# Changing an antibody Fv against a Gammaproteobacteria S24/S26 peptidase domain

Target, a peptidase S24/S26A/S26B/S26C domain-containing protein: MSPISLQVLGDSMAPEFPDGCVVVSEPAGAVHDGCYVIADYKGETILRQLRLTAGEWYLEPLNSKYPHLKIDGPENIRGIVIQRAGRRRADRRSYL

Starting Fv (H: heavy, L: light, each numbered sequentially; target residues carry no prefix): VH: EVQLVESGGGLVQPGGSLRLSCAASGFTFDHSFQSWVRQAPGKGLEWVSLILYLGSTLYADSVKGRFIISRDNSKNTLYLQMNSLRAEDTAVYYCARFNLIEDEVVWGQGTTVTVSS VL: DIQLTQSPSFLSASVGDRVTITCRASQGIGFLLAWYQQKPGKAPKLLIYGADDLQSGVPSRFSGSGSGTEFKLTISSLQPEDFATYYCQQYLISERYTFGQGTRLEIK

Folding the sequences together gives this model.
């Protein structure tokens, strides 16, 4: 698996990942509750927060207008977001 | 102040191996990408390899399968293991630390690798 | 891989001239382009990041512009210390890093 850069489209992860921002992810052997992930869901590549609750795996939006998405396990996860890339310094952030 | 110092360069025959080191001082590793970049005599800069925050590695096609980037965070040291060396690998090898959060790039002084019979 | 092609490869100019160097990417890289200056026997020095942001300590006569596939480095009034080779570099991580072939700038 390779690192992925993804431009965020829409507001599902606002305010932390606003429309148009770029995220960098890298593959990880393990994920944890609350990390931000690039995942495949029903043929689409999306950015979500991973929630691990009572043995269940969820891809959660930060914007409450969007649904929580149940997944079967780690095979949907392409990587953990390590950086929010931005044109200006104020738009950049590390997630490690 | 951050400083990077490369070592391990030298003369080696084709097919040989060499291990380059890049010792970091003035910091512990942070949220930055670490890389090797080389420059053949009279030629331009060529990116060689990159290691990311979680240890993911990327290689230029010209070195993939022959070179191995690694790091030892306890020693603040980046390595490049170079195997099956060829004449076209002759270059000055720089280590570089790219801090894309702070928009800083720190380069070492370079170490010279000469691959010749 | 993303190829970066610089033009011209060689440029001769006089002190005081306005100089423009172009970098063209084989596919879109957004704003993820840096410009470096390298003098003989020295490591490269970062001039511009994010296509148009001037690195701290770099003289204001240097400027960058562009996005997507076409980028320019401009020196508004060439000084004797600007004699060097200039490289563009893309840093879109999923496409690995690449450098342009370089532009050697010499003083007439």

All structures and binding effects here are model predictions, so experiments might show something different.

## H:Y53L + L:S94P

Swap in H:Y53L + L:S94P and the binder ends up stronger in the prediction. In CDR-H2, leucine keeps the tyrosine's backbone hydrogen bond to E26 and its contacts with I82 and L96, so this hydrophobic patch doesn't seem to need a ring. In CDR-L3, L:S94 only grazed P3, I4 and S5, whereas proline rests against S5 and may stiffen the loop. L:D52 loses its salt bridge to R88, but the pair carries forward.

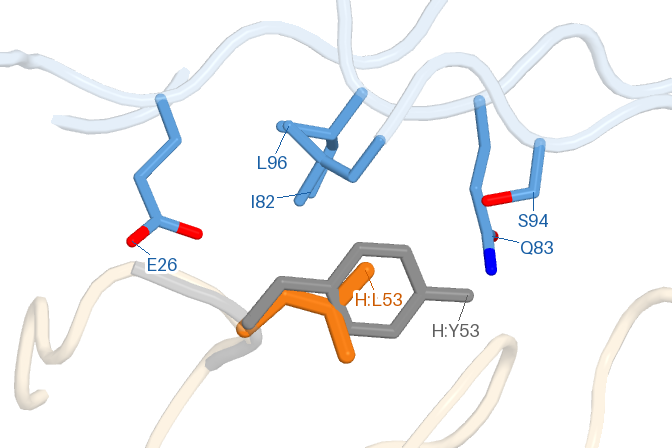
H:Y53L near E26, I82 and L96, with the old side chain gray, the new one orange and target residues blue. Here and below, any dashes link polar atoms that lie close in one sampled model; a bond that most other predictions lack is treated as absent in the text.

## H:H31T + H:L54K + L:F31W

With H:H31T + H:L54K + L:F31W, predicted binding gets worse. Threonine in CDR-H1 gives up the histidine's hydrogen bond and packing with S94. H:K54 still meets E26 and I82, but loses L96 and forms no salt bridge. The larger L:W31 adds V22 and G86 to its R87 contact, apparently too little to compensate.

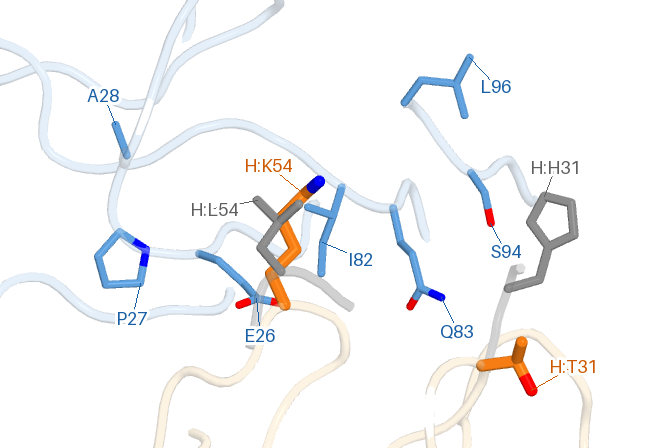
H:L54K and H:H31T with E26, I82, S94 and L96.

## L:G30L + L:Y49D + L:I93L

The L:G30L + L:Y49D + L:I93L variant's predicted affinity increases. Framework residue L:Y49 lay against R89 and hydrogen-bonded to it; aspartate forms salt bridges with both R89 and R92, a natural match for this arginine-rich loop. L:L93 trades V24 for P3 and I4 and adds a backbone-to-backbone hydrogen bond with S5. L:L30 brushes Q7 and V22, where glycine had no steady contact. Any of the three could be responsible, and all are kept.

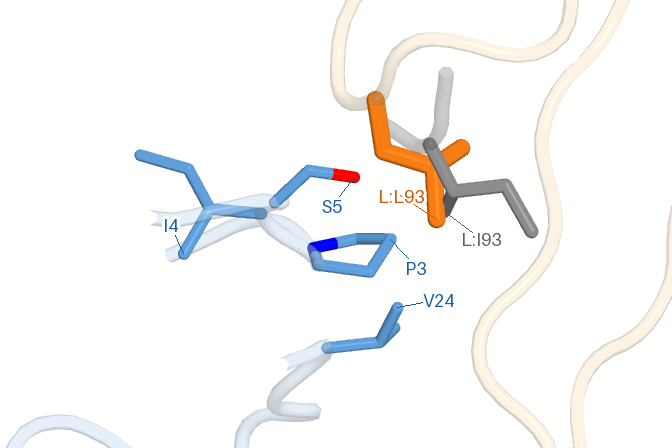
L:I93L beside P3, I4, S5 and V24.

## H:F33W + L:F31T + L:D52G

If the binder takes on H:F33W + L:F31T + L:D52G, its engagement is expected to be impaired. H:W33 reaches V24 as well as I82, but the light chain loses a lot. Threonine keeps none of the phenylalanine's contacts with V22, A85, G86 and R87, and glycine drops the salt bridges L:D52 was making with R87 and R88.

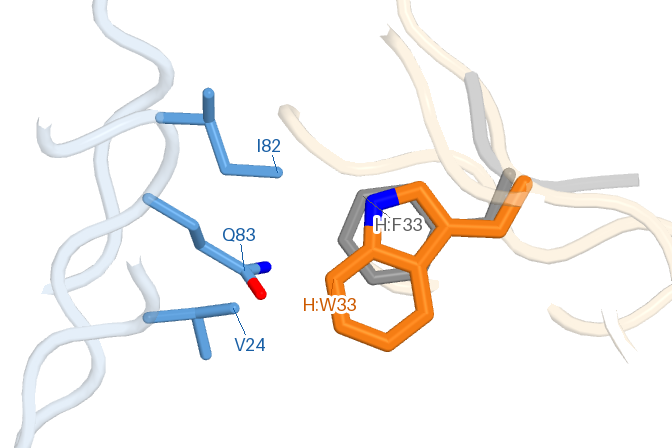
H:F33W with V24, I82 and Q83.

## H:L100I + H:D103G + L:D52S

Put in H:L100I + H:D103G + L:D52S and you get a stronger predicted binder. In CDR-H3, H:I100 touches Q83 just as leucine did. H:G103 gives up a salt bridge to R89, and L:S52 gives up those to R87 and R88, each leaving only faint contact. The contacts don't explain the gain, but evidently not every acid facing these arginines is needed. This becomes the best design so far.

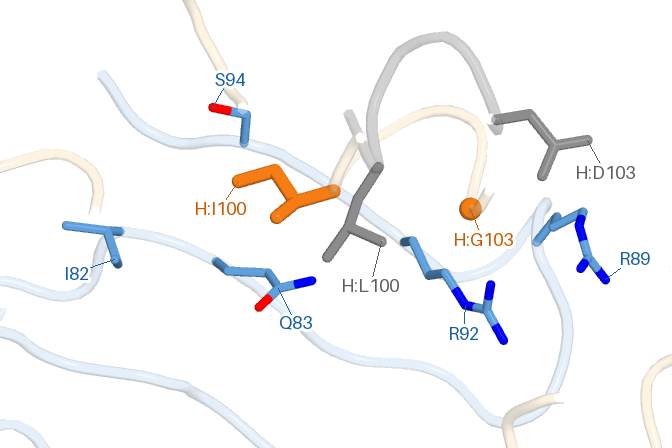
H:L100I and H:D103G near Q83, R89 and R92.

## H:G103Q + L:L30N + L:L54D

When it comes to H:G103Q + L:L30N + L:L54D, modelled binding stays about where it was. Glutamine hydrogen-bonds with R89 and R92, which glycine only skimmed, and L:D54 moves from the edge of R89 to lie against R88 and bond to the R89 backbone. However, L:D53 loses those same two interactions, and L:N30 loosens the leucine's hold on Q7 and V22. Gains and losses may cancel, and nothing is kept.

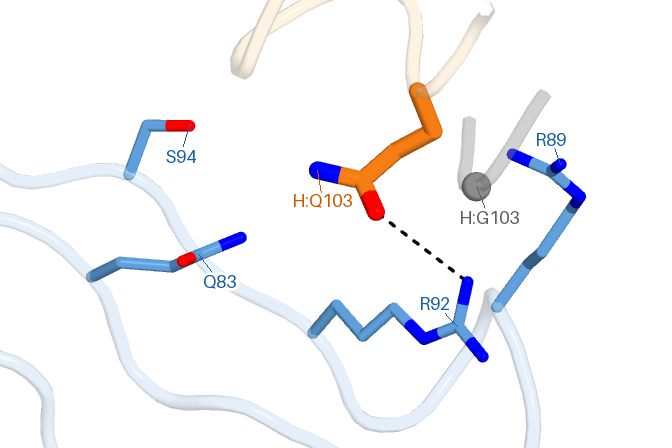
H:G103Q with R89 and R92.

## H:L52T + H:G103Q + L:P94R

The H:L52T + H:G103Q + L:P94R variant roughly maintains its computed affinity. H:T52 keeps the leucine's contacts with P3 and E26 and adds a hydrogen bond to E26, but H:G55 and H:S56 lose their backbone bonds to that residue. H:Q103 again bonds to R92, while L:R94 swaps the proline's contact with I4 for a glancing one with P3. The new hydrogen bonds bring no net gain, so the best design so far stands.

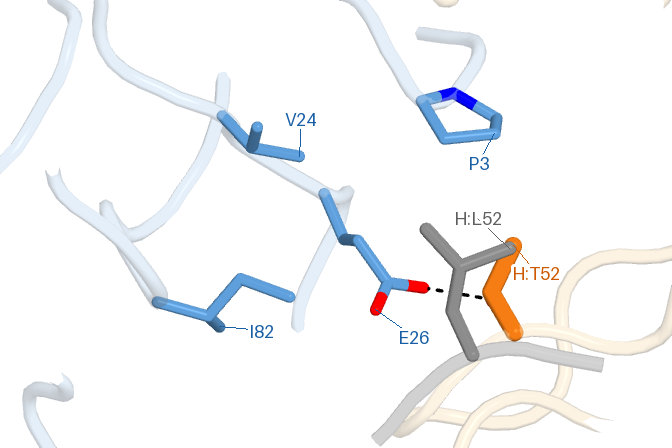
H:L52T near P3 and E26.

## L:D49Y + L:G50D

Give the binder L:D49Y + L:G50D and its engagement is predicted to suffer. This effectively moves the acid one position along: L:D50 takes over the R92 salt bridge, while L:Y49 just leans on that arginine. L:D53 loses its own bridge to R92, and L:Q55 its hydrogen bond to R89. Charge placement seems to matter, or else L:50 needs to stay glycine.

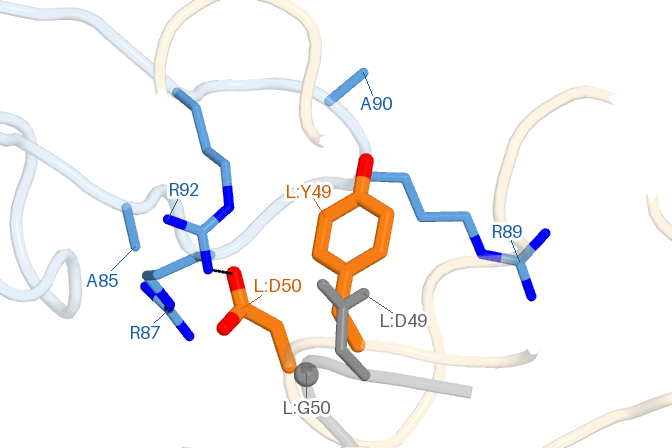
L:D49Y and L:G50D with R87, R89 and R92.

## H:L52H + L:G50S + L:L93F

Swap in H:L52H + L:G50S + L:L93F and the modelled binder comes out weaker. Locally, all three look fine. Histidine keeps P3 and E26, serine adds hydrogen bonds to R92 and the G86 backbone, and phenylalanine adds V24 while holding the S5 bonds. The cost may lie elsewhere, since H:F33 leaves I82, H:G55 loses its bond to E26 and L:D53 comes off R88.

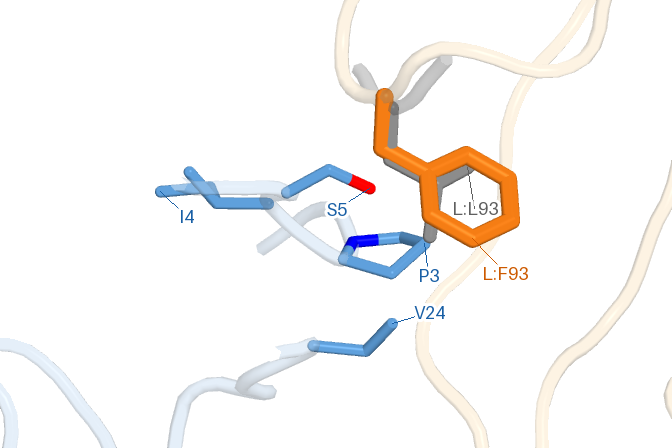
L:L93F beside P3, I4, S5 and V24.

## L:F31T + L:D53S + L:L54S

With L:F31T + L:D53S + L:L54S, predicted binding drops. Threonine again cannot cover the phenylalanine's surface and only grazes R87. In CDR-L2, L:S53 loses the aspartate's salt bridges to R89 and R92, its bond to the R89 backbone and its contact with R88. L:54 is marginal as either residue, so the lost ring and charge are the likelier causes.

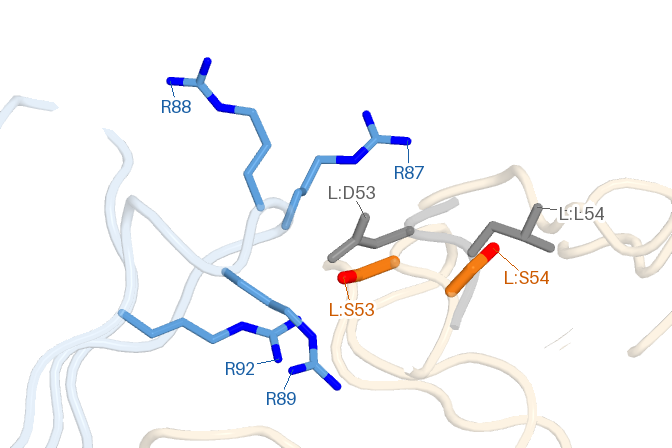
L:D53S and L:L54S facing R87, R88, R89 and R92.

## L:F31I + L:A51P + L:L93I

The L:F31I + L:A51P + L:L93I variant's computed affinity decreases. L:I31 retains G86 and R87 but not V22 or A85, suggesting that a smaller hydrophobic residue cannot replace the ring. L:I93 reproduces the leucine's contacts. L:P51, like alanine, hardly reaches R87, though it could strain CDR-L2, where L:D53 slips off R88.

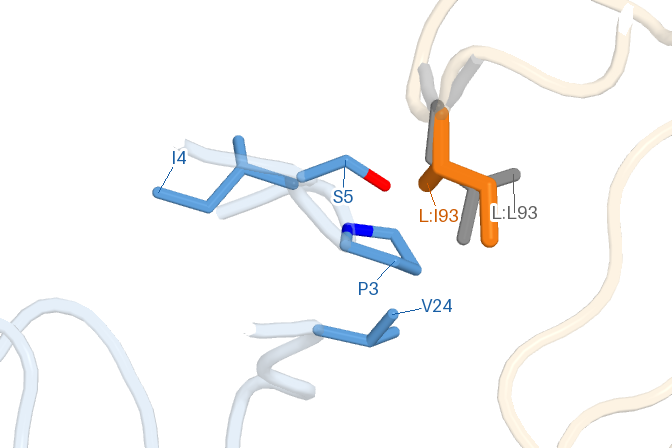
L:L93I with P3, I4 and S5.

## H:L53H + H:I101H + L:D49W

If the binder takes on H:L53H + H:I101H + L:D49W, its modelled engagement is impaired. H:H53 keeps the leucine's contacts, adds Q83 and hydrogen-bonds to S94, while H:H101 moves from S94 to V24 and A85. L:W49 lies against R89 and R92 but cannot make the salt bridge. That lost charge is a plausible cause, though the histidines may contribute.

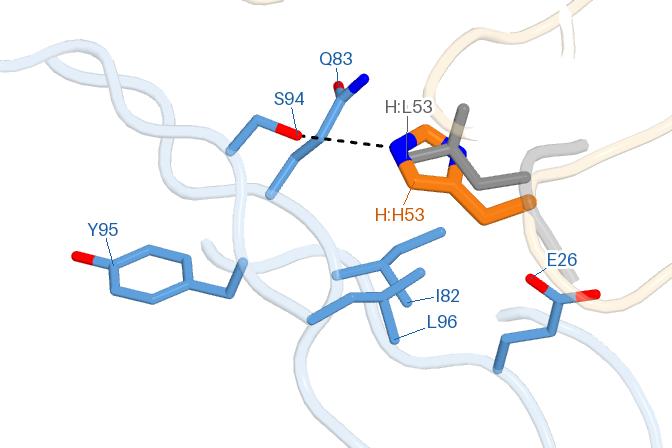
H:L53H near E26, I82, Q83, S94 and L96.

## H:I100L

Make the single change H:I100L and the predicted binder gets stronger. Isoleucine sat against Q83; the restored leucine instead makes a backbone hydrogen bond to R92, and H:H31, H:F33 and H:I101 all pick up Q83. L:Q55 loses its bond to R89. Removing the branch next to the backbone may let the heavy-chain loops settle better. Leucine stays, and the result suggests the earlier three-change gain came from H:D103G, L:D52S or both.

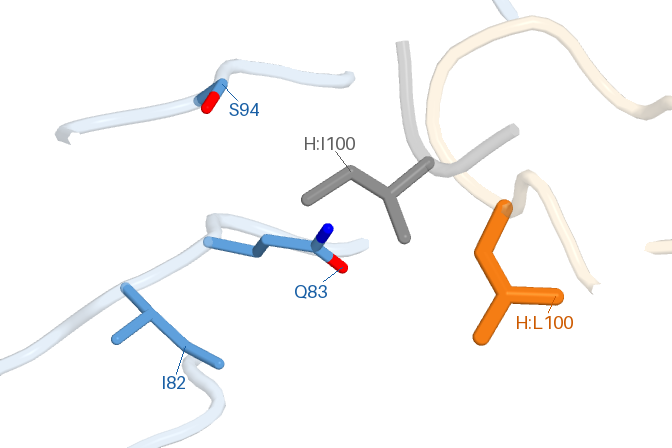
H:I100L near I82, Q83 and S94.

## H:L53M + L:L54K

As for H:L53M + L:L54K, computed binding gets worse. Methionine keeps E26, I82 and L96 and also reaches Q83, while H:H31 loses its backbone bond to Q83, perhaps through crowding. L:K54 stays as peripheral as leucine, but brings a positive charge near R89, which could be unfavorable even without close contact.

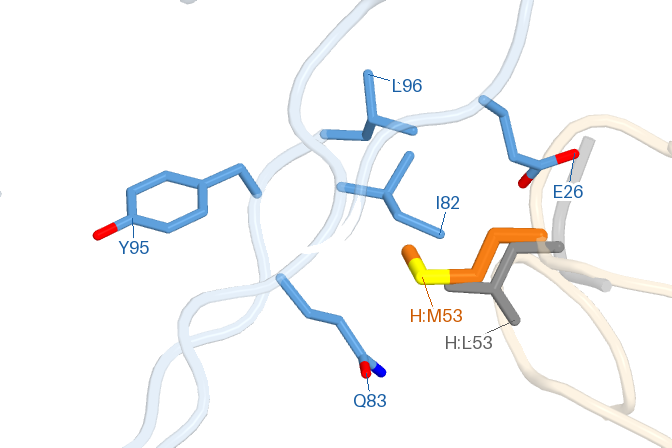
H:L53M with E26, I82, Q83 and L96.

## H:S56V + H:L100Y

The H:S56V + H:L100Y variant's predicted affinity falls sharply. Valine keeps the backbone bond to E26 and adds contact with P27, but has no hydroxyl for the serine's side-chain hydrogen bond to E26. That may leave the carboxylate poorly satisfied beside a greasy group. H:Y100 keeps the backbone bond to R92, though its bulk could also hurt; this pair can't separate the two effects.

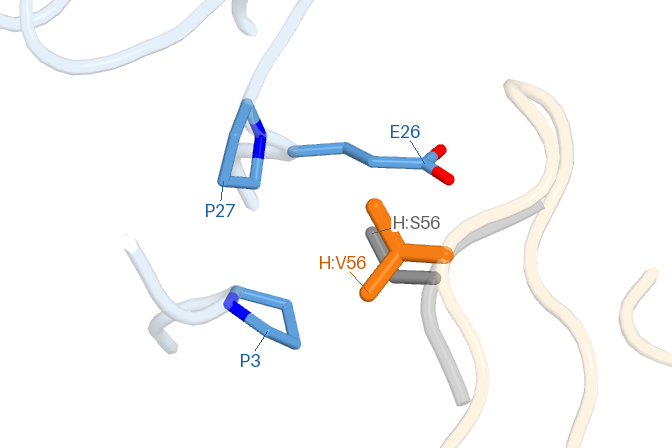
H:S56V beside P3, E26 and P27.

## H:L100F + H:G103T + L:S56V

Give the binder H:L100F + H:G103T + L:S56V and its engagement is expected to weaken. H:F100 loses the backbone bond to R92 and only skims Q83 and R92. H:T103 and L:V56 have no steady target contact, but their predecessors had little to lose. That points tentatively to H:100, where both aromatics tried appear in weaker variants.

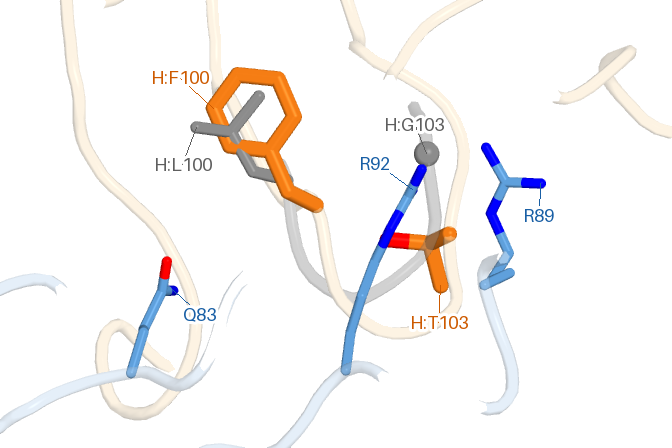
H:L100F and H:G103T near Q83, R89 and R92.

## What this target wants from a binder

The best design overall comes from the H:I100L step: VH: EVQLVESGGGLVQPGGSLRLSCAASGFTFDHSFQSWVRQAPGKGLEWVSLILLLGSTLYADSVKGRFIISRDNSKNTLYLQMNSLRAEDTAVYYCARFNLIEGEVVWGQGTTVTVSS VL: DIQLTQSPSFLSASVGDRVTITCRASQGILFLLAWYQQKPGKAPKLLIDGASDLQSGVPSRFSGSGSGTEFKLTISSLQPEDFATYYCQQYLLPERYTFGQGTRLEIK

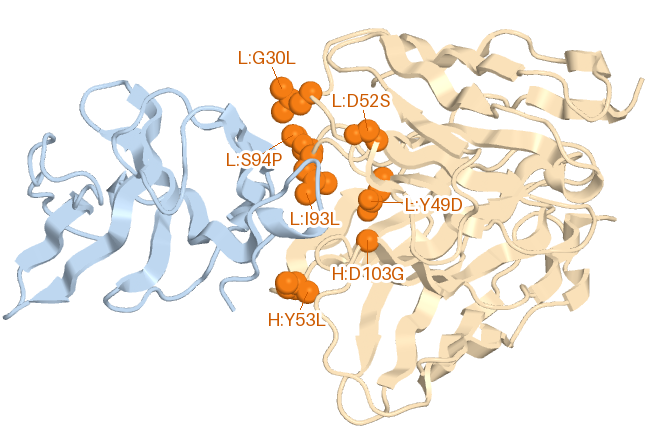
The final complex, with the target pale blue, the binder pale orange and side chains that differ from the start as orange spheres.

It differs from the start by H:Y53L + H:D103G + L:G30L + L:Y49D + L:D52S + L:I93L + L:S94P. Its predicted binding is far better, and its modelled interface is confident. Most changes came in groups, so individual preferences are inferences.

Around E26, the predictions favor backbone hydrogen bonds from H:53 through H:56 plus the H:S56 hydroxyl, flanked by leucines covering P3, I82 and L96. Nearby, H:H31, H:F33 and H:I101 hold Q83 and its surroundings. At H:100, leucine is preferred to isoleucine, the only comparison made in isolation.

On the light chain, they favor phenylalanine at L:31 to span V22 and A85 through R87, leucine at L:30 against Q7 and V22, and leucine at L:93 against P3 and I4, with its backbone paired to S5. R89 and R92 are best met by aspartates at L:49 and L:53, while H:103 and L:52 do well with small, neutral residues.

The predictions argue against shrinking L:F31, removing those two aspartates or the H:S56 hydroxyl, replacing L:G50, or putting an aromatic at H:100. Extra contacts alone are a poor guide, since several variants gain them at one position while losing others nearby.